# Mutating a nanobody against CTO1 family protein C17G9.12c

The target is CTO1 family protein C17G9.12c from Schizosaccharomyces pombe.

Target sequence: MLYIVDFDETITTYDTIHLLAEAVNKPEEWSVISDKYWQEYLAWREALPHSTTLTSYLPLLGGSRYLEEASIKRIEKSQYFSGLSEGALDNIVQLITLRAGFVEFINALVPDLRVSKTIFHVLSVNWSARVIEQTLLHHTDLTADLLCVHANDFDFDTSTNTTNGRILARNASSLLMNSTDKVREFRRIVQTDAVSSPLNVVYIGDSPTDFGCLQISPISILMRSNQKYYDILSRFEDVQLVDISEFPVQKAVPGKKIIYTCSDWCAIQKAFLA

Starting nanobody, numbered sequentially: EVQLVESGGGLVQPGGSLRLSCAASGFTVSSNYMSWVRQAPGKGLEWIGRIYTSGSTSYNPSLKSLVTISRDNSKNTLYLQMNSLRAEDTATYYCARHQWYRTGSDYWGQGTTVTVSS

Backbone model:
């Protein structure tokens, strides 16, 4: 089984990107950056046409790239994230809580990871692959050789051993900012592990940034972090939502993508690891 | 379930004041960035302001003197105080949660309508 898993609100209980900004503790500088992003986001959102299918919705989500890039450029130009030590980033790990059942699920998976019967990847638009890695290594039996994180990361100045204010791609061909970027990297992960059957690939995510991967993955799981995201998918004519307790459904309805749903990792473990 | 329910709208005379409420459930207001946004009839969306997890606030410069955003963490409720209301402040007012850098992940209440008229 090849697992490709979102981080924020899929593995974690809450979104963690705001913790990165708060750790810098320059709220007036941060407000200038984030208010400009929000204004651009509102303009983009107002222009979105109505969609009745996931297939037609995904290109619209991809249209956000220009405002995501503009925000990253403002962050870099301001040097907001410059001067963070590894220790400062590791302290953020202490503020992160994991979703129920994840530690148990991943620890049960470790024996199969060690013998390559299964593979585990994290795929995230987060800005710190380091925080993701340290969170997983701190809370689980995972070792660095069993974990691959595809996300953005802070660049370090080797002379000071502190962040230099840039945000770069890590284990990805370019920055991960939206659903389209996640699909690009999902396809690269699957191609690299091509010896696996396509039916052996599982994508697990919680939000619209995951919807592209949920559409194309052979096995797709929506973590129900938010009823609104469930409701968005439930309205699409080309989607069938099925509780994970019914896994595996033998036949999909023609023209519909099956996306399994669950509220925690205990349900995933029961369905896959019995 | 995530829900945002705005209330406190209605008819108010020019120069009047009004406090809007946004009751949240299914998540913790103080752990999220929360915004107020309005839409006047036939107009686009206009950002009013935001409250950060720290409790710091930021406002649209054109509205800064007229509005105050606050929250009550014990009630999981966001507030918008509006003063010296004018006819141009007639709009539907929304509270919103936007998860940072997760496009399409914004969640909005149903809105509450404020009409400023004599």
């Amino acid at each position: 089984m090849l697992y490709i898993v979102d981080f924020d609100e899929t593995i974690t209980t809450y979104d963690t990107i705001h913790l990165l900004a708060e750790a810098v503790n320059k709220p007036e500088e941060w407000s200038v950056i984030s208010d400009k992003y929000w204004q651009e986001y509102l303009a983009w959102r107002e222009a979105l046409p109505h969609s009745t299918t996931l297939t037609s919705y995904l290109p619209l989500l991809g249209g956000s790239r220009y405002l995501e890039e503009a925000s990253i450029k403002r962050i870099e130009k301001s040097q907001y994230f410059s001067g963070l030590s590894e220790g400062a980033l590791d302290n953020i790990v202490q503020l992160i809580t994991l979703r129920a059942g994840f530690v148990e699920f991943i620890n049960a998976l470790v024996p199969d990871l060690r013998v390559s019967k299964t593979i585990f990847h994290v795929l995230s638009v987060n800005w710190s692959a380091r925080v993701i890695e340290q969170t997983l290594l701190h809370h689980t039996d995972l070792t660095a050789d069993l974990l691959c994180v595809h996300a953005n990361d802070f660049d370090f100045d080797t002379s000071t051993n502190t962040t230099n204010g840039r945000i770069l791609a890590r284990n990805a061909s370019s920055l991960l900012m939206n659903s389209t970027d996640k699909v690009r990297e999902f396809r690269r992960i699957v191609q690299t592990d091509a010896v696996s059957s396509p039916l052996n690939v599982v994508y697990i995510g919680d939000s619209p940034t995951d919807f592209g991967c949920l559409q194309i993955s052979p096995i797709s799981i929506l973590m129900r972090s938010n009823q609104k995201y469930y409701d968005i998918l439930s309205r699409f004519e080309d989607v069938q939502l099925v509780d994970i307790s019914e896994f595996p459904v033998q036949k999909a309805v023609p023209g519909k993508k099956i996306i399994y749903t669950c509220s925690d990792w205990c349900a995933i473990q029961k369905a896959f690891l019995a | 379930e995530v829900q945002l329910v705005e209330s406190g709208g209605g008819l108010v005379q020019p120069g009047g004041s009004l406090r809007l409420s946004c009751a949240a459930s299914g998540f913790t207001v103080s752990s999220n960035y929360m915004s107020w946004v309005r839409q006047a009839p036939g107009k686009g969306l206009e950002w009013i302001g935001r409250i950060y997890t720290s409790g710091s606030t930021s406002y649209n410069p054109s509205l800064k003197s007229l509005v105050t955003i606050s929250r009550d963490n014990s009630k999981n409720t966001l507030y918008l105080q509006m003063n010296s209301l004018r006819a141009e402040d007639t709009a539907t007012y929304y509270c919103a949660r936007h998860q940072w850098y997760r496009t399409g992940s914004d969640y909005w209440g149903q809105g509450t309508t404020v009409t400023v008229s004599s």

All structures and binding effects here are computed predictions, not laboratory measurements.

## 1. H98S and T103M

In the binder's CDR3, H98 rests against target Y37, W38 and Y41, while T103 hydrogen-bonds to target S64 and E68. Predicted binding with H98S and T103M worsens, so the start remains the running best. No reliable pose emerges, but losing threonine's hydroxyl may contribute.

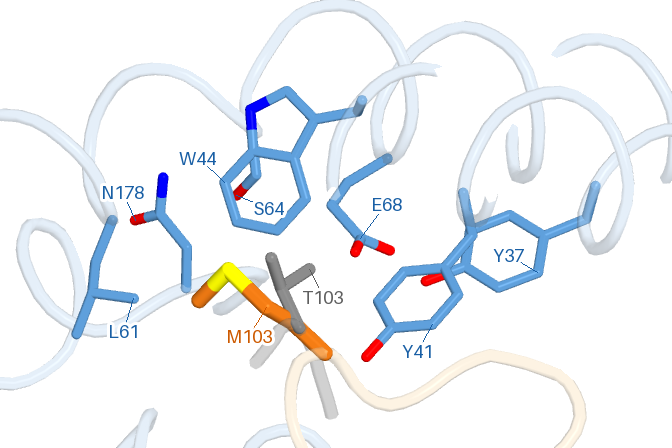
T103M near target W44, S64 and E68, with the old side chain gray, the new orange and target residues blue. The close-ups each come from a single predicted structure, whose polar contacts are dashed; the description keeps to bonds found in a majority of the models.

## 2. S56R and H98V

Binder S56, in CDR2, grazes target P27, and binder H98 lies on the aromatic patch. With S56R and H98V, modelled binding appears enhanced, and both carry forward. The arginine reaches target P27, E28 and S31, while the valine keeps only W38. Longer reach toward an acidic residue plausibly helps, though neither mutation is isolated.

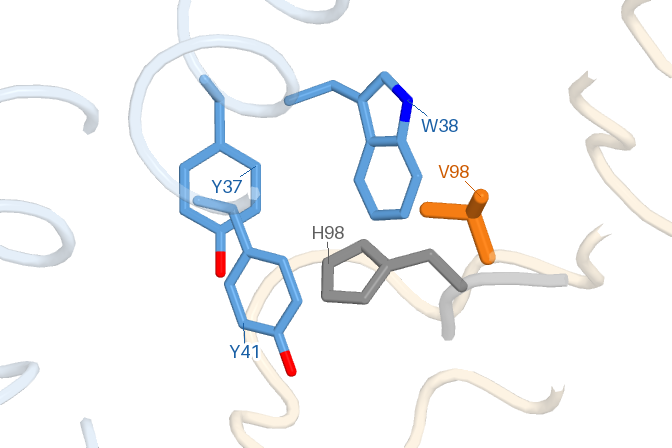
H98V beside target Y37, W38 and Y41.

## 3. R97S, W100K and Y107N

Binder R97 brushes target E9, W100 nestles among target W30, Y37 and W127, and Y107 touches target K228. The modelled variant is seemingly a far weaker binder and is dropped. Its placement is uncertain, but a charge in that aromatic pocket is probably costly.

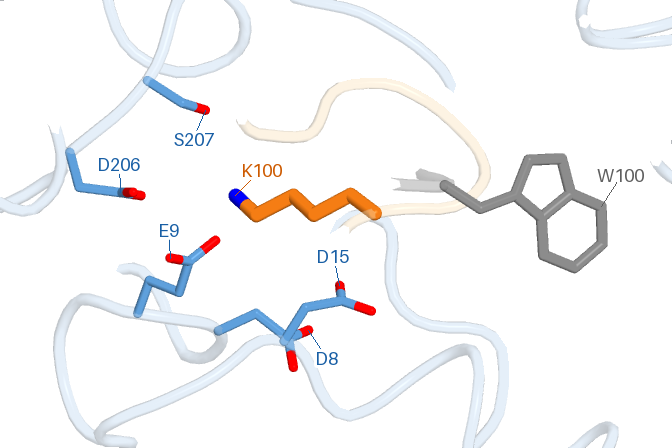
W100K near target D8, E9 and D15, with the old binder overlaid on the new pose.

## 4. T53N, G104I and D106W

Binder T53 hydrogen-bonds to target E22, G104's backbone bonds to target Y41, and D106 forms a salt bridge with target R45. The predicted outcome is a large loss of affinity, and the running best stands. No dependable pose explains it, though removing aspartate's charge pairing is a candidate.

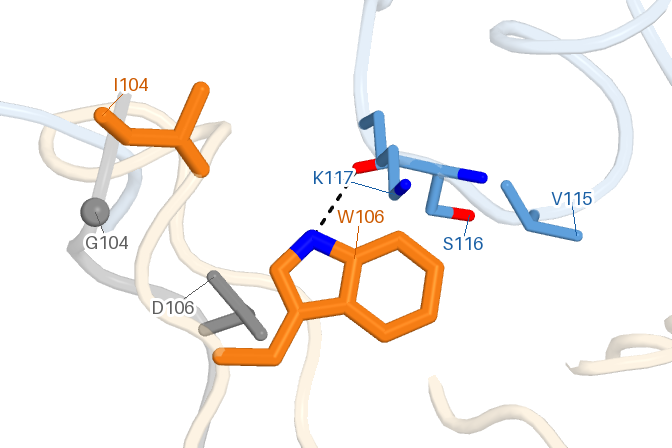
D106W and G104I near target V115, S116 and K117, with the old binder overlaid on the new pose.

## 5. R56S, V98S and S105K

Binder R56 bonds to target S31, V98 touches target W38, and S105 lies against target Y229. With these mutations, the binder ends up binding far worse in prediction, so none is kept. The pose is unresolved; lysine might crowd target Y229 or repel neighbouring K228.

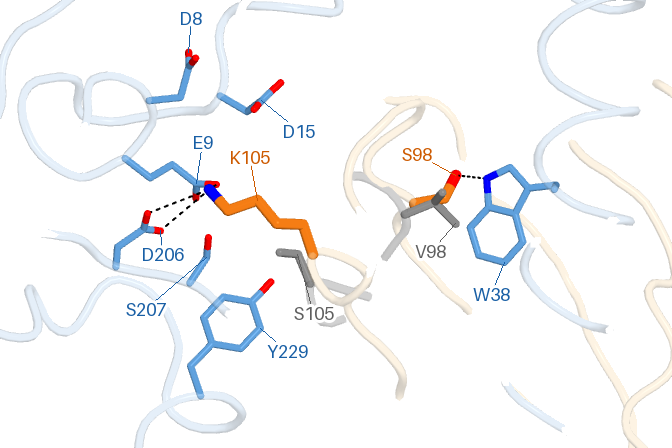
S105K and V98S with target E9, W38 and Y229.

## 6. S54R, R56S and V98S

Binder S54 has no stable contact, while R56 and V98 meet target S31 and W38. Predicted binding with these mutations improves, giving a new running best. Binder R54 meets target E22 and hydrogen-bonds to N25, perhaps offsetting the lost R56 contacts, and S98 still touches target W38. Both serines also appear in variant 5, which casts suspicion on S105K there.

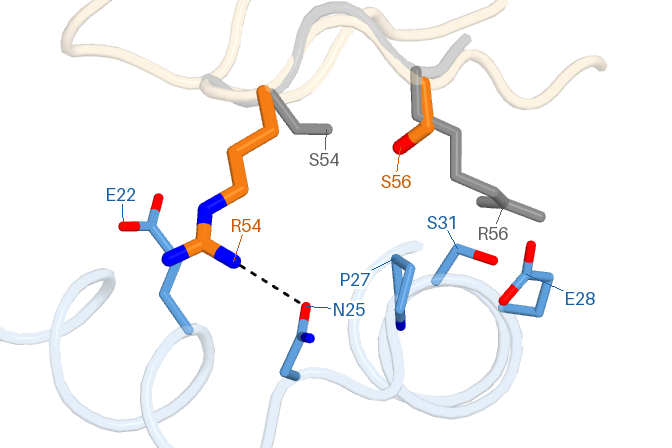
R56S and S54R with target E22, N25, P27 and S31.

## 7. R54S and Q99M

Binder R54 contacts target E22 and N25, while Q99 skims target Y37 and W38. In the presence of R54S and Q99M, computed binding appears unaffected, and the running best stays. The arginine's contacts vanish and the methionine meets target D15. Either the effects cancel or neither matters much.

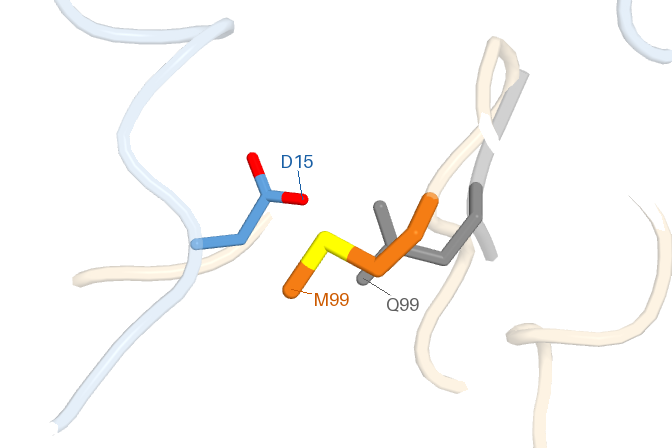
Q99M beside target D15.

## 8. S35M, Y52S, T53N and G104M

Binder S35, Y52, T53 and G104 hydrogen-bond to target W38, D35, E22 and Y41, respectively. This variant models as a much weaker binder and is discarded. Without a trustworthy pose, disruption of the polar contacts along the target's helices is only a plausible explanation.

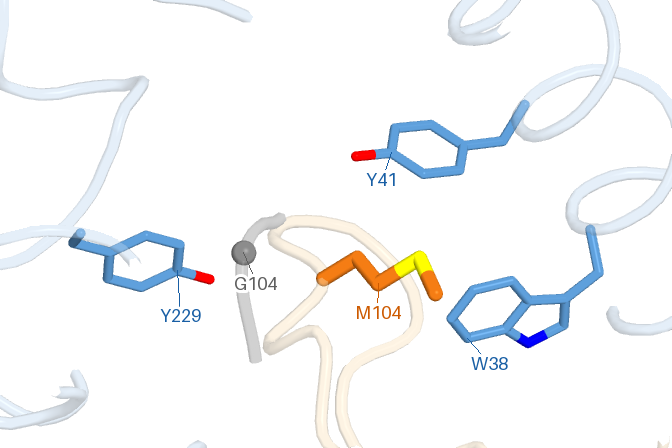
G104M near target W38, Y41 and Y229, with the old binder overlaid on the new pose.

## 9. T53Y, S58R, Y101R and R102N

Binder T53 and S58 bond to target E22 and D35. Binder Y101 touches target I17 and W127, and R102 pairs with target E9, D15 and D206. The prediction is a large affinity loss, so nothing carries forward. No clear pose forms, perhaps because CDR2 and CDR3 are disturbed together.

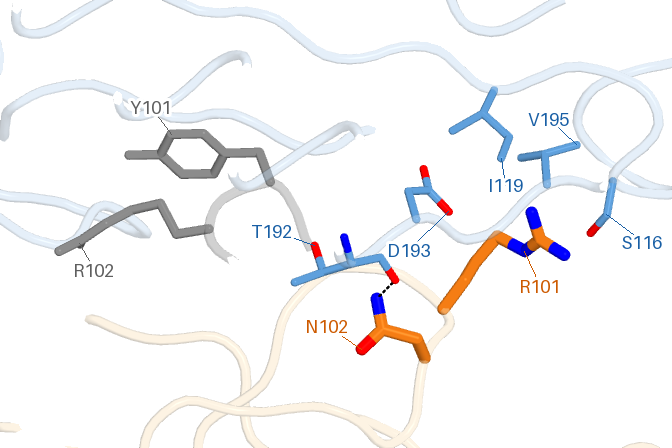
Y101R and R102N near target S116, I119 and D193, with the old binder overlaid on the new pose.

## 10. R54K, S56R, K64Q and Y101F

Binder R54 bonds to target N25, S56 grazes target P27, framework K64 has no lasting contact, and Y101 hydrogen-bonds to target D15. The mutated binder is expected to bind better and becomes the running best.

Binder R56 forms a salt bridge with target E28, and F101 settles among target W30, Y37 and W127. Charge pairing and aromatic packing are the likelier contributors, since binder K54 and Q64 make no steady contact.

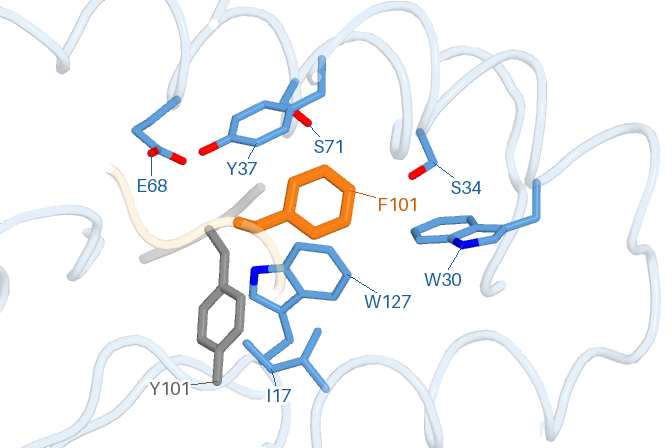
Y101F among target W30, Y37, S71 and W127.

## 11. F101L, D106Y and Y107L

Binder F101 occupies the aromatic pocket, D106 pairs with target R45 and K228, and Y107 leans on that same lysine. Predicted binding with these mutations worsens sharply, leaving the running best unchanged. The pose shifts: binder L101 touches less of the pocket, Y106 lies on target Y37, W38 and Y41, and L107 only brushes target N226. Losing the salt bridges probably contributes.

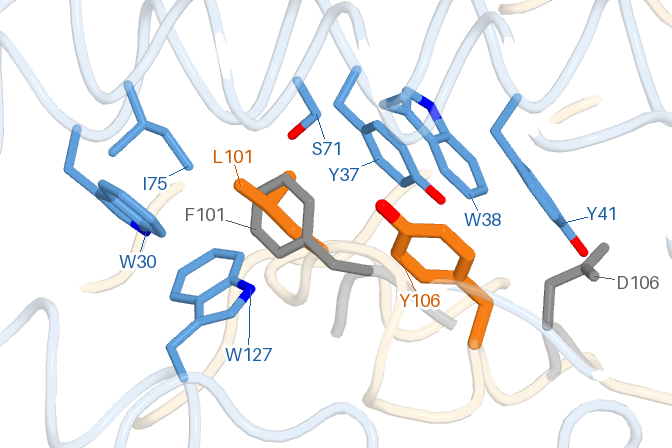
F101L and D106Y with target W30, Y37, W38 and Y41.

## 12. G104L

Binder G104 bonds through its backbone to target Y41 and K228. With G104L, modelled binding appears unaffected, and glycine stays. Leucine keeps those bonds and reaches target W44, L48 and P208. There seems to be room for bulk, but losses elsewhere, including binder R56's bond to target S31, may cancel the benefit.

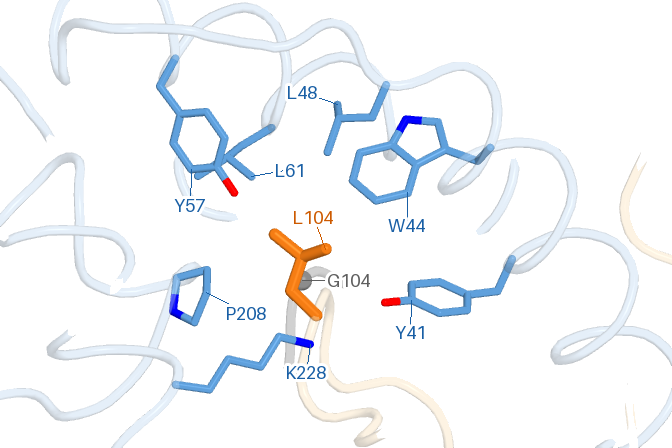
G104L near target Y41, W44, L48 and P208.

## 13. S30D, S98D, W100V, F101S and R102S

Binder S30 has no stable contact, S98 touches target W38, W100 and F101 both meet target W30, and R102 pairs with target E9, D15 and D206. The modelled variant is seemingly a stronger binder, and all its mutations carry forward.

Binder V100 sits against target W30 and S34, S101 against target I17 and W127, and S102 makes backbone-mediated bonds with target Y37, E68 and M177. Binder D98 retains target W38, while D30 stays free. Smaller side chains may let CDR3 seat better, though no single mutation can be credited.

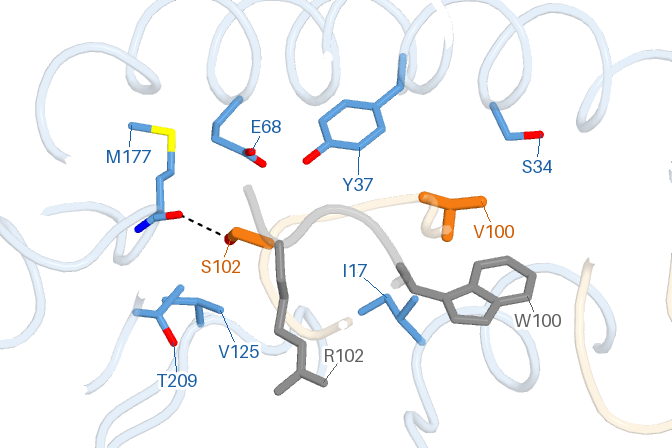
R102S and W100V with target S34, Y37, E68 and M177.

## 14. R50Q, V100A and T103V

Binder R50 forms a salt bridge with target D35, V100 touches target W30 and S34, and T103 now hydrogen-bonds to target D15. The predicted outcome is a large loss of affinity, and the variant is dropped. No convincing pose results; the missing charge, reduced packing and lost hydroxyl could each matter.

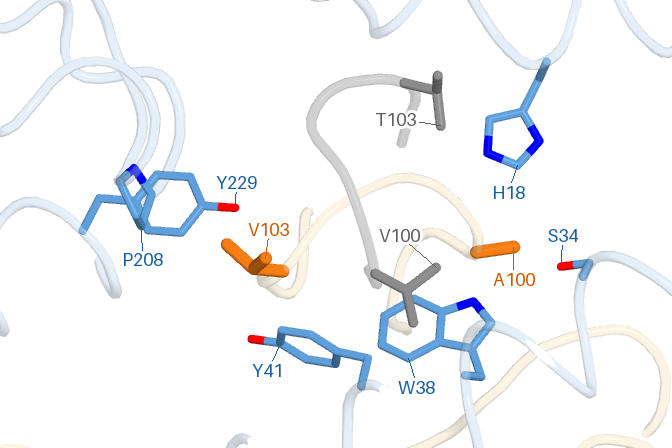
T103V and V100A near target S34, W38 and Y41, with the old binder overlaid on the new pose.

## The overall best design

Variant 13 is the overall best, predicted to bind far better than the start. It carries S30D, S54K, S56R, K64Q, H98D, W100V, Y101S and R102S.

Final sequence: EVQLVESGGGLVQPGGSLRLSCAASGFTVDSNYMSWVRQAPGKGLEWIGRIYTKGRTSYNPSLQSLVTISRDNSKNTLYLQMNSLRAEDTATYYCARDQVSSTGSDYWGQGTTVTVSS

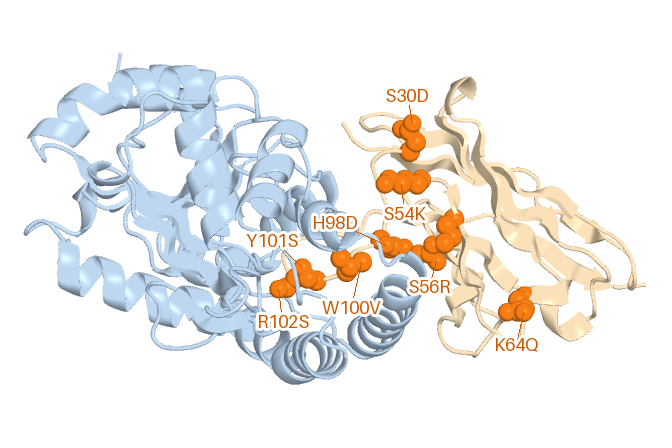
The final complex, with the target pale blue, the binder pale orange and changed side chains as orange spheres.

## What the predictions favor

The predictions favor hydrophobic framework residues, binder V37, W47 and W108, over the target helix bearing W38 and L42. Polar partners lie alongside: binder Y33 and T53 for target E22, and R50, Y52 and S58 for target D35. Arginine at binder position 56 suits the surface around target E28 but seems optional.

In CDR3, they favor aspartate at 106 for target R45 and K228, and small hydroxyl-bearing residues at 103 and 105. Positions 100 to 102 can be compact when changed together, position 98 accepts several side chains, and 104 tolerates leucine.

They argue against lysine at binder 100 or 105, aromatics at 106, nonpolar replacements at 103, and disturbing CDR2's bonds to target E22 and D35. Each warning is an inference from mutations made in combination.